The surface this binder covers on the anti-sigma factor antagonist from Actinocatenispora is built from two helical stretches and their neighboring loops. Nonpolar side chains fill much of it, with acidic and hydroxyl-bearing residues gathered at one end.

Target sequence: MSRPTFELARADRDELAVLTVSGDIDVDTAWRLREELTTALAERDAVVEMSGVDFLDSTGLGVLVAGYQQGRNSGHRLAIAAAPRRVLDILELTQLTTIFNLYPDLDEAIEALLGSASSAG

Starting minibinder, 70 residues: SKEEGILEIFDDFEAFAPIMYNVSAVLKRLAKREKDPEVKRLYEEAYEAVNMAPLEWLRRKMEEVKRAAQ

Here is the predicted structure of the unmutated complex.
Amino acid sequence: MSRPTFELARADRDELAVLTVSGDIDVDTAWRLREELTTALAERDAVVEMSGVDFLDSTGLGVLVAGYQQGRNSGHRLAIAAAPRRVLDILELTQLTTIFNLYPDLDEAIEALLGSASSAG
Amino acid sequence: SKEEGILEIFDDFEAFAPIMYNVSAVLKRLAKREKDPEVKRLYEEAYEAVNMAPLEWLRRKMEEVKRAAQ
Repeated sequence: MSRPTFELARADRDELAVLTVSGDIDVDTAWRLREELTTALAERDAVVEMSGVDFLDSTGLGVLVAGYQQGRNSGHRLAIAAAPRRVLDILELTQLTTIFNLYPDLDEAIEALLGSASSAG
Repeated sequence: SKEEGILEIFDDFEAFAPIMYNVSAVLKRLAKREKDPEVKRLYEEAYEAVNMAPLEWLRRKMEEVKRAAQ
């Protein structure tokens, strides 16, 4: 009996969109994360919490790239929280660790974005 | 500039990654259904190549941009 492995939830904190994603980000699922992430980044800073991600390929990486570009276009920041080793390996391979804002956990990402927004105020 | 270069790289990646994604989806399904282990291995190798090529392309482009900025 197969179960869905992909889950995506949004629960905003203050002025931040917080997207929690788990399972496989691949050909069948990436479009959902892409839509939610780019929609959120059109409006506000966003954090993607990735601790539950089991698999990410080039299509999933494309979603993160699309989010980054949407944020640049709308003046909002993307942070990636709790990326597991597999995700970090791909970001290191493609030399994107210096481009994306990476944090070890959700609380640190939230504090960093809220702190910067406060000082930019 | 470096930032304009990165954004152009990202535009190019987004333009071709969906094409590779559709091919990889087909290969993944073919491999899953295949009962002949040699044919299954060919599909799996093709799947890995299709997934890895955009990543290697991106790695090289990002390395070029970062090197040019030094």

All structures and outcomes here were computed, with predictions rather than experiments settling each comparison.

At the start, the binder's first helix ran from target Arg72, past Val65, to the loop carrying Val27. Its second helix lay across target Ser58 and the stretch from Ile90 to Ile99. Every swap was made in the binder and judged against the current lead, initially this starting sequence.

Leu58Gln was strongly disfavored by the calculation. The leucine, on the second helix, had rested against target Thr94, and with glutamine the binder could no longer be placed reliably. A polar amide may be costly where a nonpolar side chain sat, though there was no trustworthy structure to check.

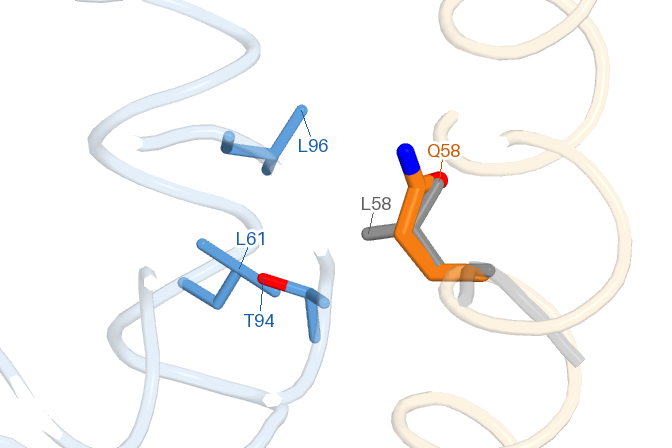
Leu58Gln near target Leu61, Thr94 and Leu96, with the old side chain in gray, the new one in orange and target residues in blue. The close-ups each come from a single predicted structure, whose polar contacts are dashed; the text follows the consensus of the predictions, so the two can differ.

Asn51Ser, also on the second helix, was disfavored. Asparagine had leaned on target Asp57 and hydrogen-bonded to Ser58, whereas serine held no consistent contact, probably for lack of reach. Binder Lys28 also lost its salt bridge to target Asp26, and binder Glu14 its hydrogen bond to the backbone of target Ala66.

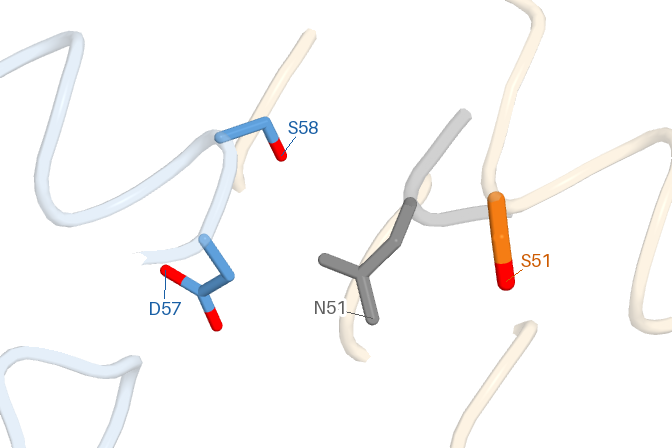
Asn51Ser beside target Asp57 and Ser58.

Phe10Tyr + Glu63Gln was heavily disfavored. The phenylalanine had nestled among target Val65, Tyr68, Gln69, Leu96 and Ile99, while the glutamate only grazed target Gln95. No dependable arrangement of the complex emerged. Burying a hydroxyl in that largely nonpolar patch is a plausible cause, but neither swap was tested alone.

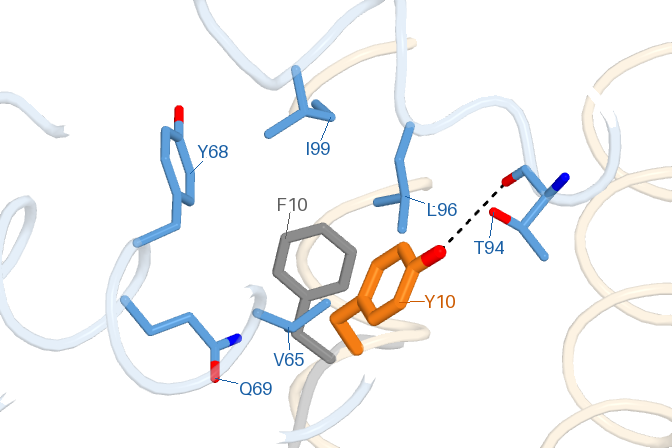
Phe10Tyr among target Val65, Tyr68, Gln69, Thr94, Leu96 and Ile99.

Ser24Met was strongly favored by the calculation and became the current lead. On the first helix, serine had scarcely reached target Val27, whereas methionine settled against target Thr59. Binder Tyr21 gained packing and a hydrogen bond at target Ser58, and binder Leu55 reached target Leu61, although some contacts with target Ala66 and Asp57 lapsed. The longer, nonpolar side chain probably filled a gap and helped seat this end of the binder.

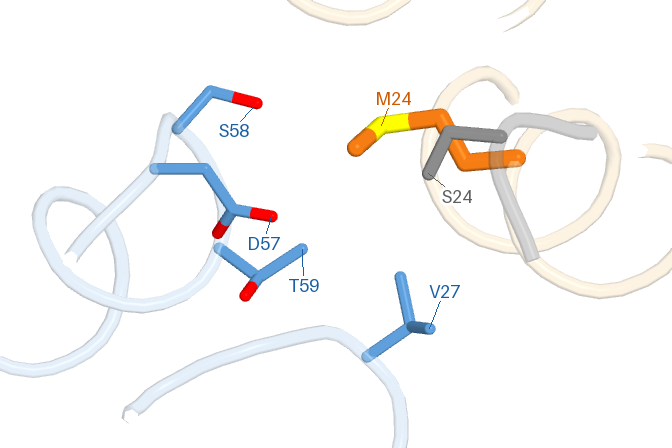
Ser24Met with target Val27, Asp57, Ser58 and Thr59.

With Ala17Val + Asn51Ser, the calculation showed no real preference, and the lead stood. Valine touched target Thr59, where alanine had made no lasting contact, and this time serine kept the asparagine's hydrogen bonds to target Ser58. Elsewhere, gains and losses may have balanced: binder Tyr47 picked up target Val27 as binder Tyr21 let go of target Ser58.

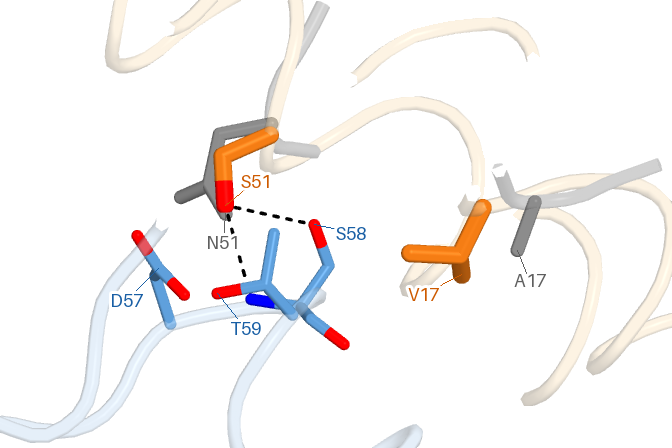
Ala17Val + Asn51Ser around target Asp57, Ser58 and Thr59.

Glu63Met was neither favored nor disfavored, and was not kept. Both side chains lay against target Gln95, suggesting that this contact depends little on charge.

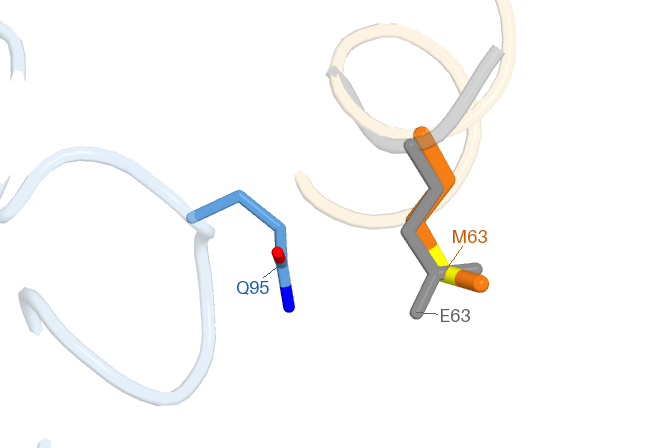
Glu63Met next to target Gln95.

The design carrying Tyr21Glu + Asn51Ser was disfavored. Glutamate stayed against target Thr59 but gave up the tyrosine's packing and hydrogen bond at target Ser58, which binder Ser51 now held only through its own backbone. A looser grip there, or added negative charge near the target's acidic loops, could be responsible, and the two swaps cannot be separated.

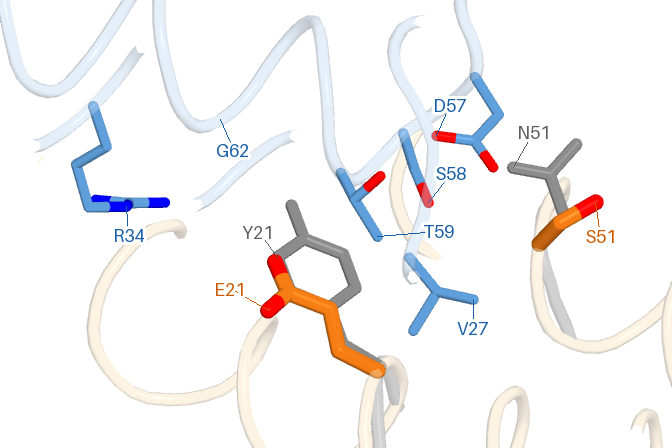
Tyr21Glu + Asn51Ser with target Val27, Arg34, Asp57, Ser58, Thr59 and Gly62.

Leu7Trp + Leu58Arg was sharply disfavored by the calculation. The leucines had contacted target Arg72 and Thr94, respectively, and the altered binder found no convincing position on the target. This echoed Leu58Gln and fits a need for a nonpolar residue at binder position 58, although the bulky tryptophan may have contributed.

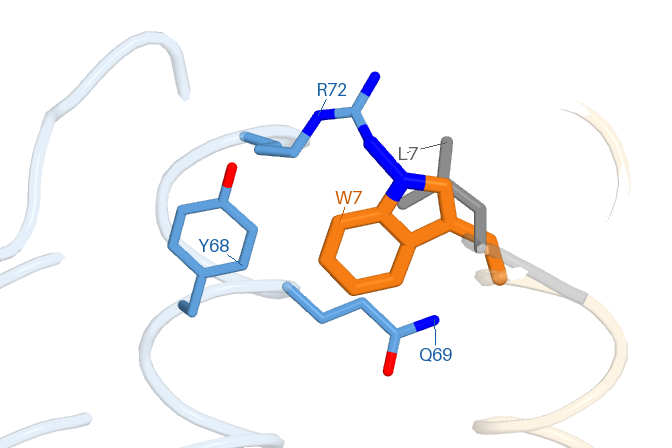
Leu7Trp near target Tyr68, Gln69 and Arg72.

Leu7Ala + Glu14Leu was favored, and both swaps joined Ser24Met in the current lead. Alanine traded the leucine's contact with target Arg72 for a hydrogen bond from its backbone to target Gln69. Binder Leu14 gave up the glutamate's salt bridge to target Arg34 but covered target Val65 as well as Ala66. Leucine seems a better match for that nonpolar helix face, though either swap could account for the gain.

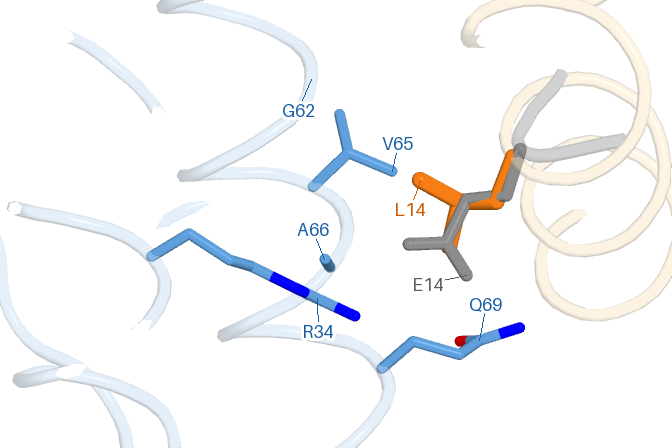
Glu14Leu with target Arg34, Gly62, Val65, Ala66 and Gln69.

Phe10Leu + Tyr21Ala left the prediction about where it was, and the lead was retained. Leucine kept target Val65, Tyr68 and Gln69 but fell short of Leu96 and Ile99, which were taken up by binder Leu58 and Ile6. Alanine still touched target Thr59 while losing Ser58. Neither aromatic ring appeared essential in this setting.

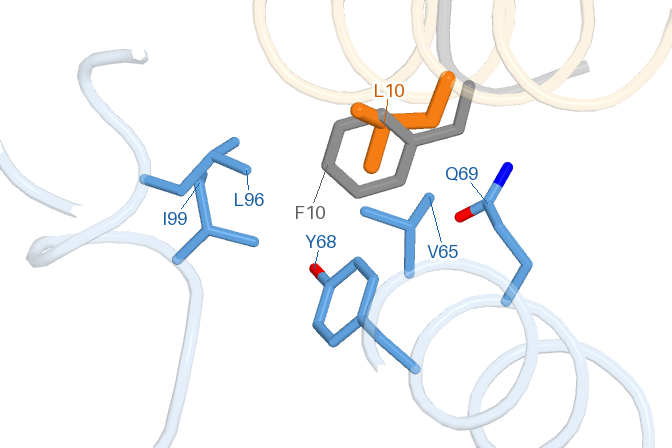
Phe10Leu among target Val65, Tyr68, Gln69, Leu96 and Ile99.

Ala17Val + Lys66Arg came out level with the current lead and was set aside. Valine again met target Thr59, while arginine merely brushed target Gln95, losing the lysine's hydrogen bonds to that residue's backbone and to target Thr98. Either those bonds mattered little, or new packing along the binder's first helix made up for them.

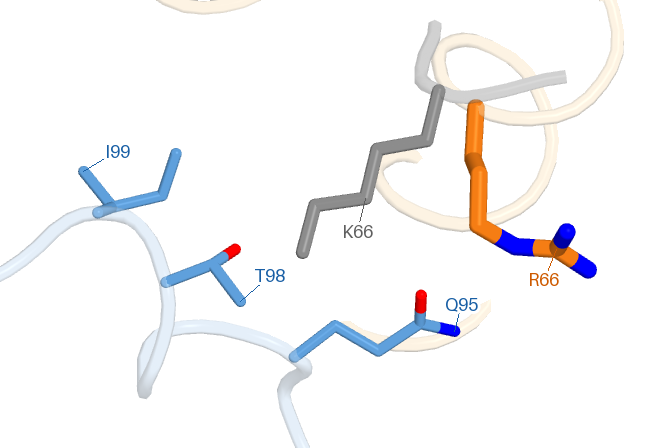
Lys66Arg beside target Gln95, Thr98 and Ile99.

Ala17Val + Asn51Ser, repeated on the newer lead, was again neither favored nor disfavored. Valine lay against target Ser58 and Thr59, and serine preserved the hydrogen bonding to target Ser58. As before, binder Tyr21 withdrew from that residue, so contacts seem to have been redistributed with no net benefit.

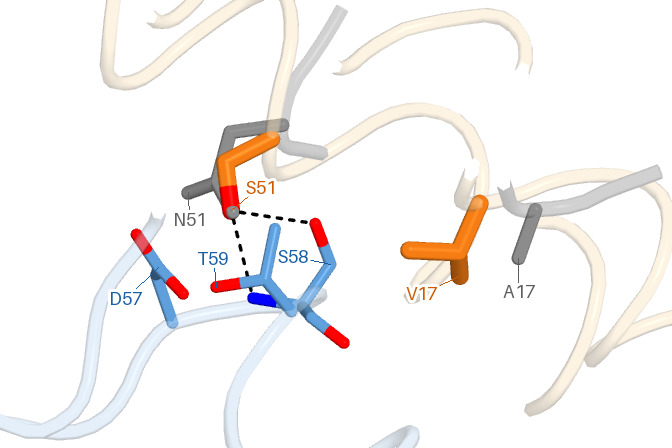
Ala17Val + Asn51Ser near target Asp57, Ser58 and Thr59.

Asn51Ser + Ala53Ser was disfavored by the calculation. Binder Ser51 retained part of the hydrogen bonding to target Ser58 but lost the bond to its backbone, which may explain the decline. Binder position 53 had no persistent target contact in either form, so the contacts say little about its share.

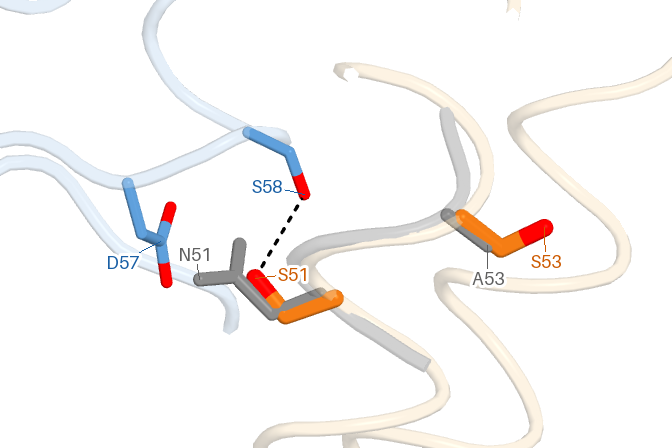
Asn51Ser + Ala53Ser with target Asp57 and Ser58.

On its own, Asn51Ser was disfavored against the current lead. Of the hydrogen bonds to target Ser58, only the one made by the binder's backbone survived. Since the same swap on the same lead had been neutral alongside Ala17Val, the valine apparently offset the loss, perhaps by steadying target Ser58 within reach of the shorter side chain.

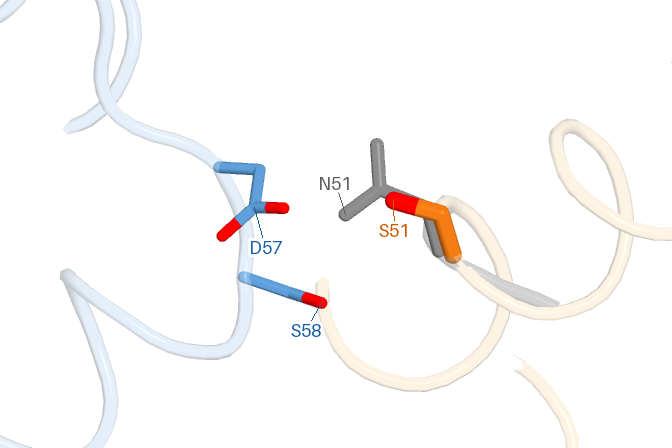
Asn51Ser next to target Asp57 and Ser58.

Met62Ile + Glu63Ile made no appreciable difference to the calculation and was not carried forward. Binder Ile62 held target Gln95 and Leu96 but lacked the methionine's reach to Ile99, which binder Ile6 covered instead. Binder Ile63 sat more closely against target Gln95 than glutamate had. This edge seems to accept more than one nonpolar arrangement.

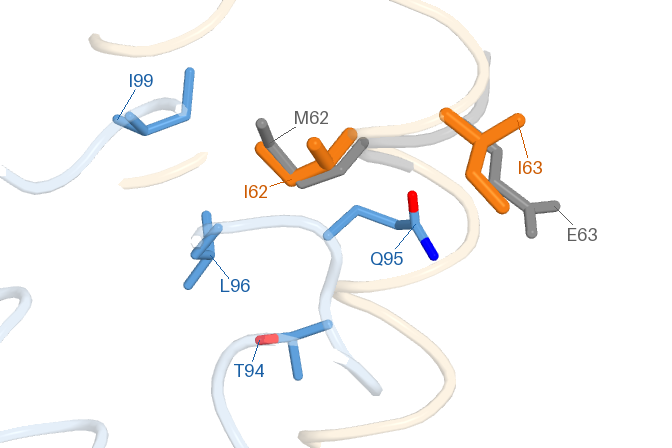
Met62Ile + Glu63Ile along target Thr94, Gln95, Leu96 and Ile99.

Asn51Ala + Met52Ile was strongly disfavored. Alanine has no polar side chain and held target Ser58 only through its own backbone, while isoleucine lost the methionine's faint contact with target Leu93. Binder Lys28 also parted from target Asp26 and Asp28, and binder Tyr47 lost its hydrogen bond to target Asp57. Removing the amide may have unsettled this whole polar region, though the isoleucine could share the blame.

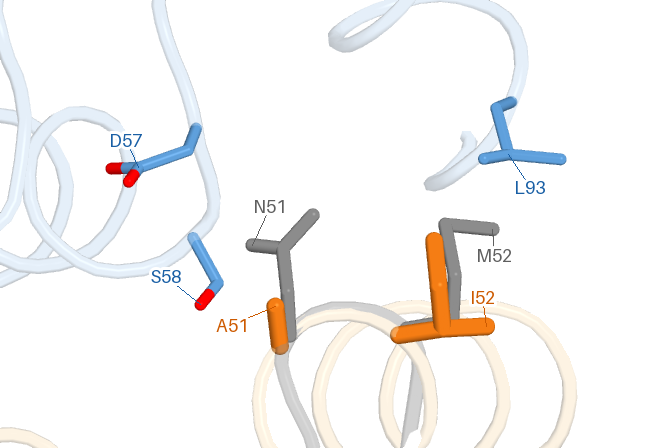
Asn51Ala + Met52Ile with target Asp57, Ser58 and Leu93.

Given Phe10Leu alone, the calculation was indifferent, and the lead stayed. Leucine once more held target Val65, Tyr68 and Gln69, leaving Leu96 and Ile99 to binder Leu58 and Ile6. Neighboring side chains can apparently compensate for a smaller nonpolar residue here.

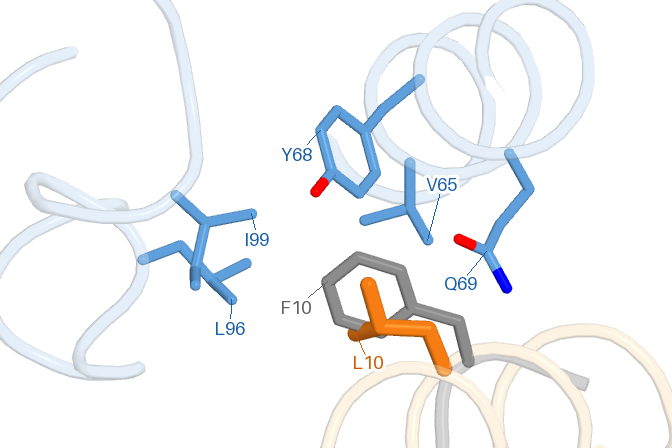
Phe10Leu against target Val65, Tyr68, Gln69, Leu96 and Ile99.

Leu55His was disfavored. Histidine kept the leucine's contacts with target Ser58 and Thr94 but not with Leu93, and the backbone of binder Asn51 lost its hydrogen bond to target Ser58. A flat, polar ring probably suits the target's leucine less well and may disturb the adjacent helical turn.

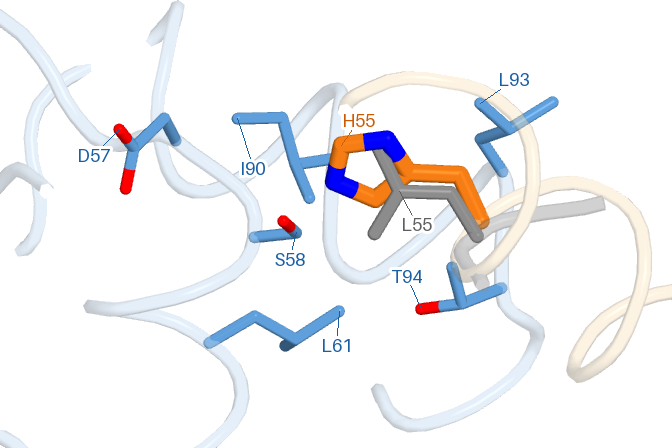
Leu55His among target Asp57, Ser58, Leu61, Ile90, Leu93 and Thr94.

Phe10Met + Tyr21Thr was about even with the current lead and did not replace it. Methionine reproduced the phenylalanine's contacts apart from target Ile99. Threonine left target Ser58, touched Val27 and hydrogen-bonded to Thr59, while binder Met24 came away from target Thr59. That methionine contact was therefore dispensable here, possibly because threonine engaged the same residue.

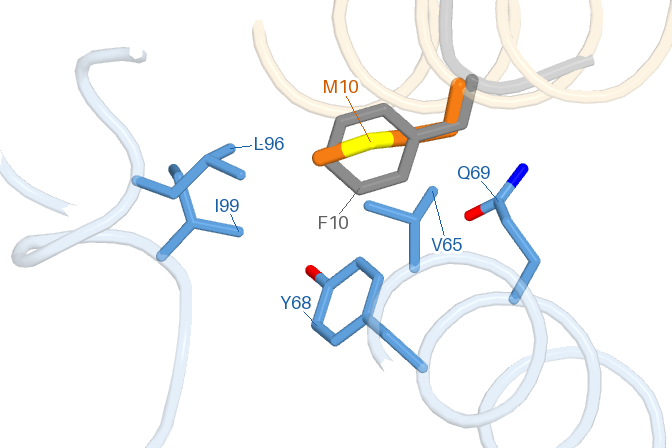
Phe10Met with target Val65, Tyr68, Gln69, Leu96 and Ile99.

The best design overall carried Leu7Ala + Glu14Leu + Ser24Met. It was strongly favored over the start, and its interface was predicted with confidence.

Final sequence: SKEEGIAEIFDDFLAFAPIMYNVMAVLKRLAKREKDPEVKRLYEEAYEAVNMAPLEWLRRKMEEVKRAAQ

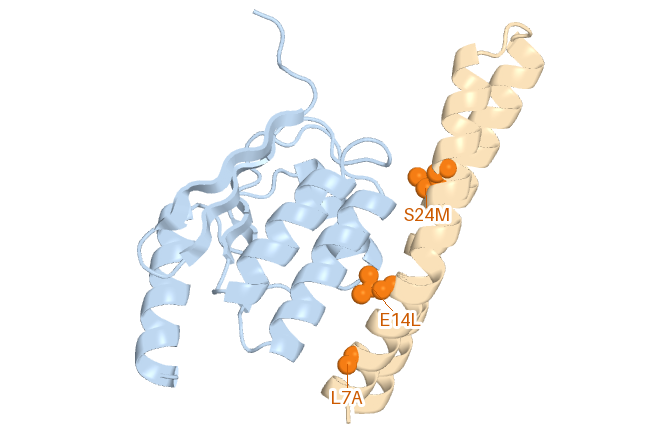
The final complex, with the target in pale blue, the binder in pale orange and the side chains of binder Ala7, Leu14 and Met24 as orange spheres.

Against this target, the predictions favor nonpolar coverage of the helical surface combined with hydrogen bonding around target Ser58. On the binder's first helix, the clearest gain came from methionine at position 24, beside target Thr59. Alanine at 7 and leucine at 14 were favored as a pair, with the leucine over target Val65 and Ala66. Binder position 10 appears to want a hydrophobic side chain, with phenylalanine, leucine and methionine all accommodated, while position 21 accepted alanine or threonine in paired swaps.

On the second helix, the predictions favor asparagine at 51 for its hydrogen bonds to target Ser58, and leucines at 55 and 58 against target Leu93 and Thr94. Binder positions 62, 63 and 66 tolerated the swaps tried. The changes to avoid are polar replacements at binder positions 55 and 58 and a shorter side chain at 51, where serine broke even only with valine at 17. Tyrosine at 10, tryptophan at 7 and glutamate at 21 also deserve caution, although each appeared only as half of a disfavored pair.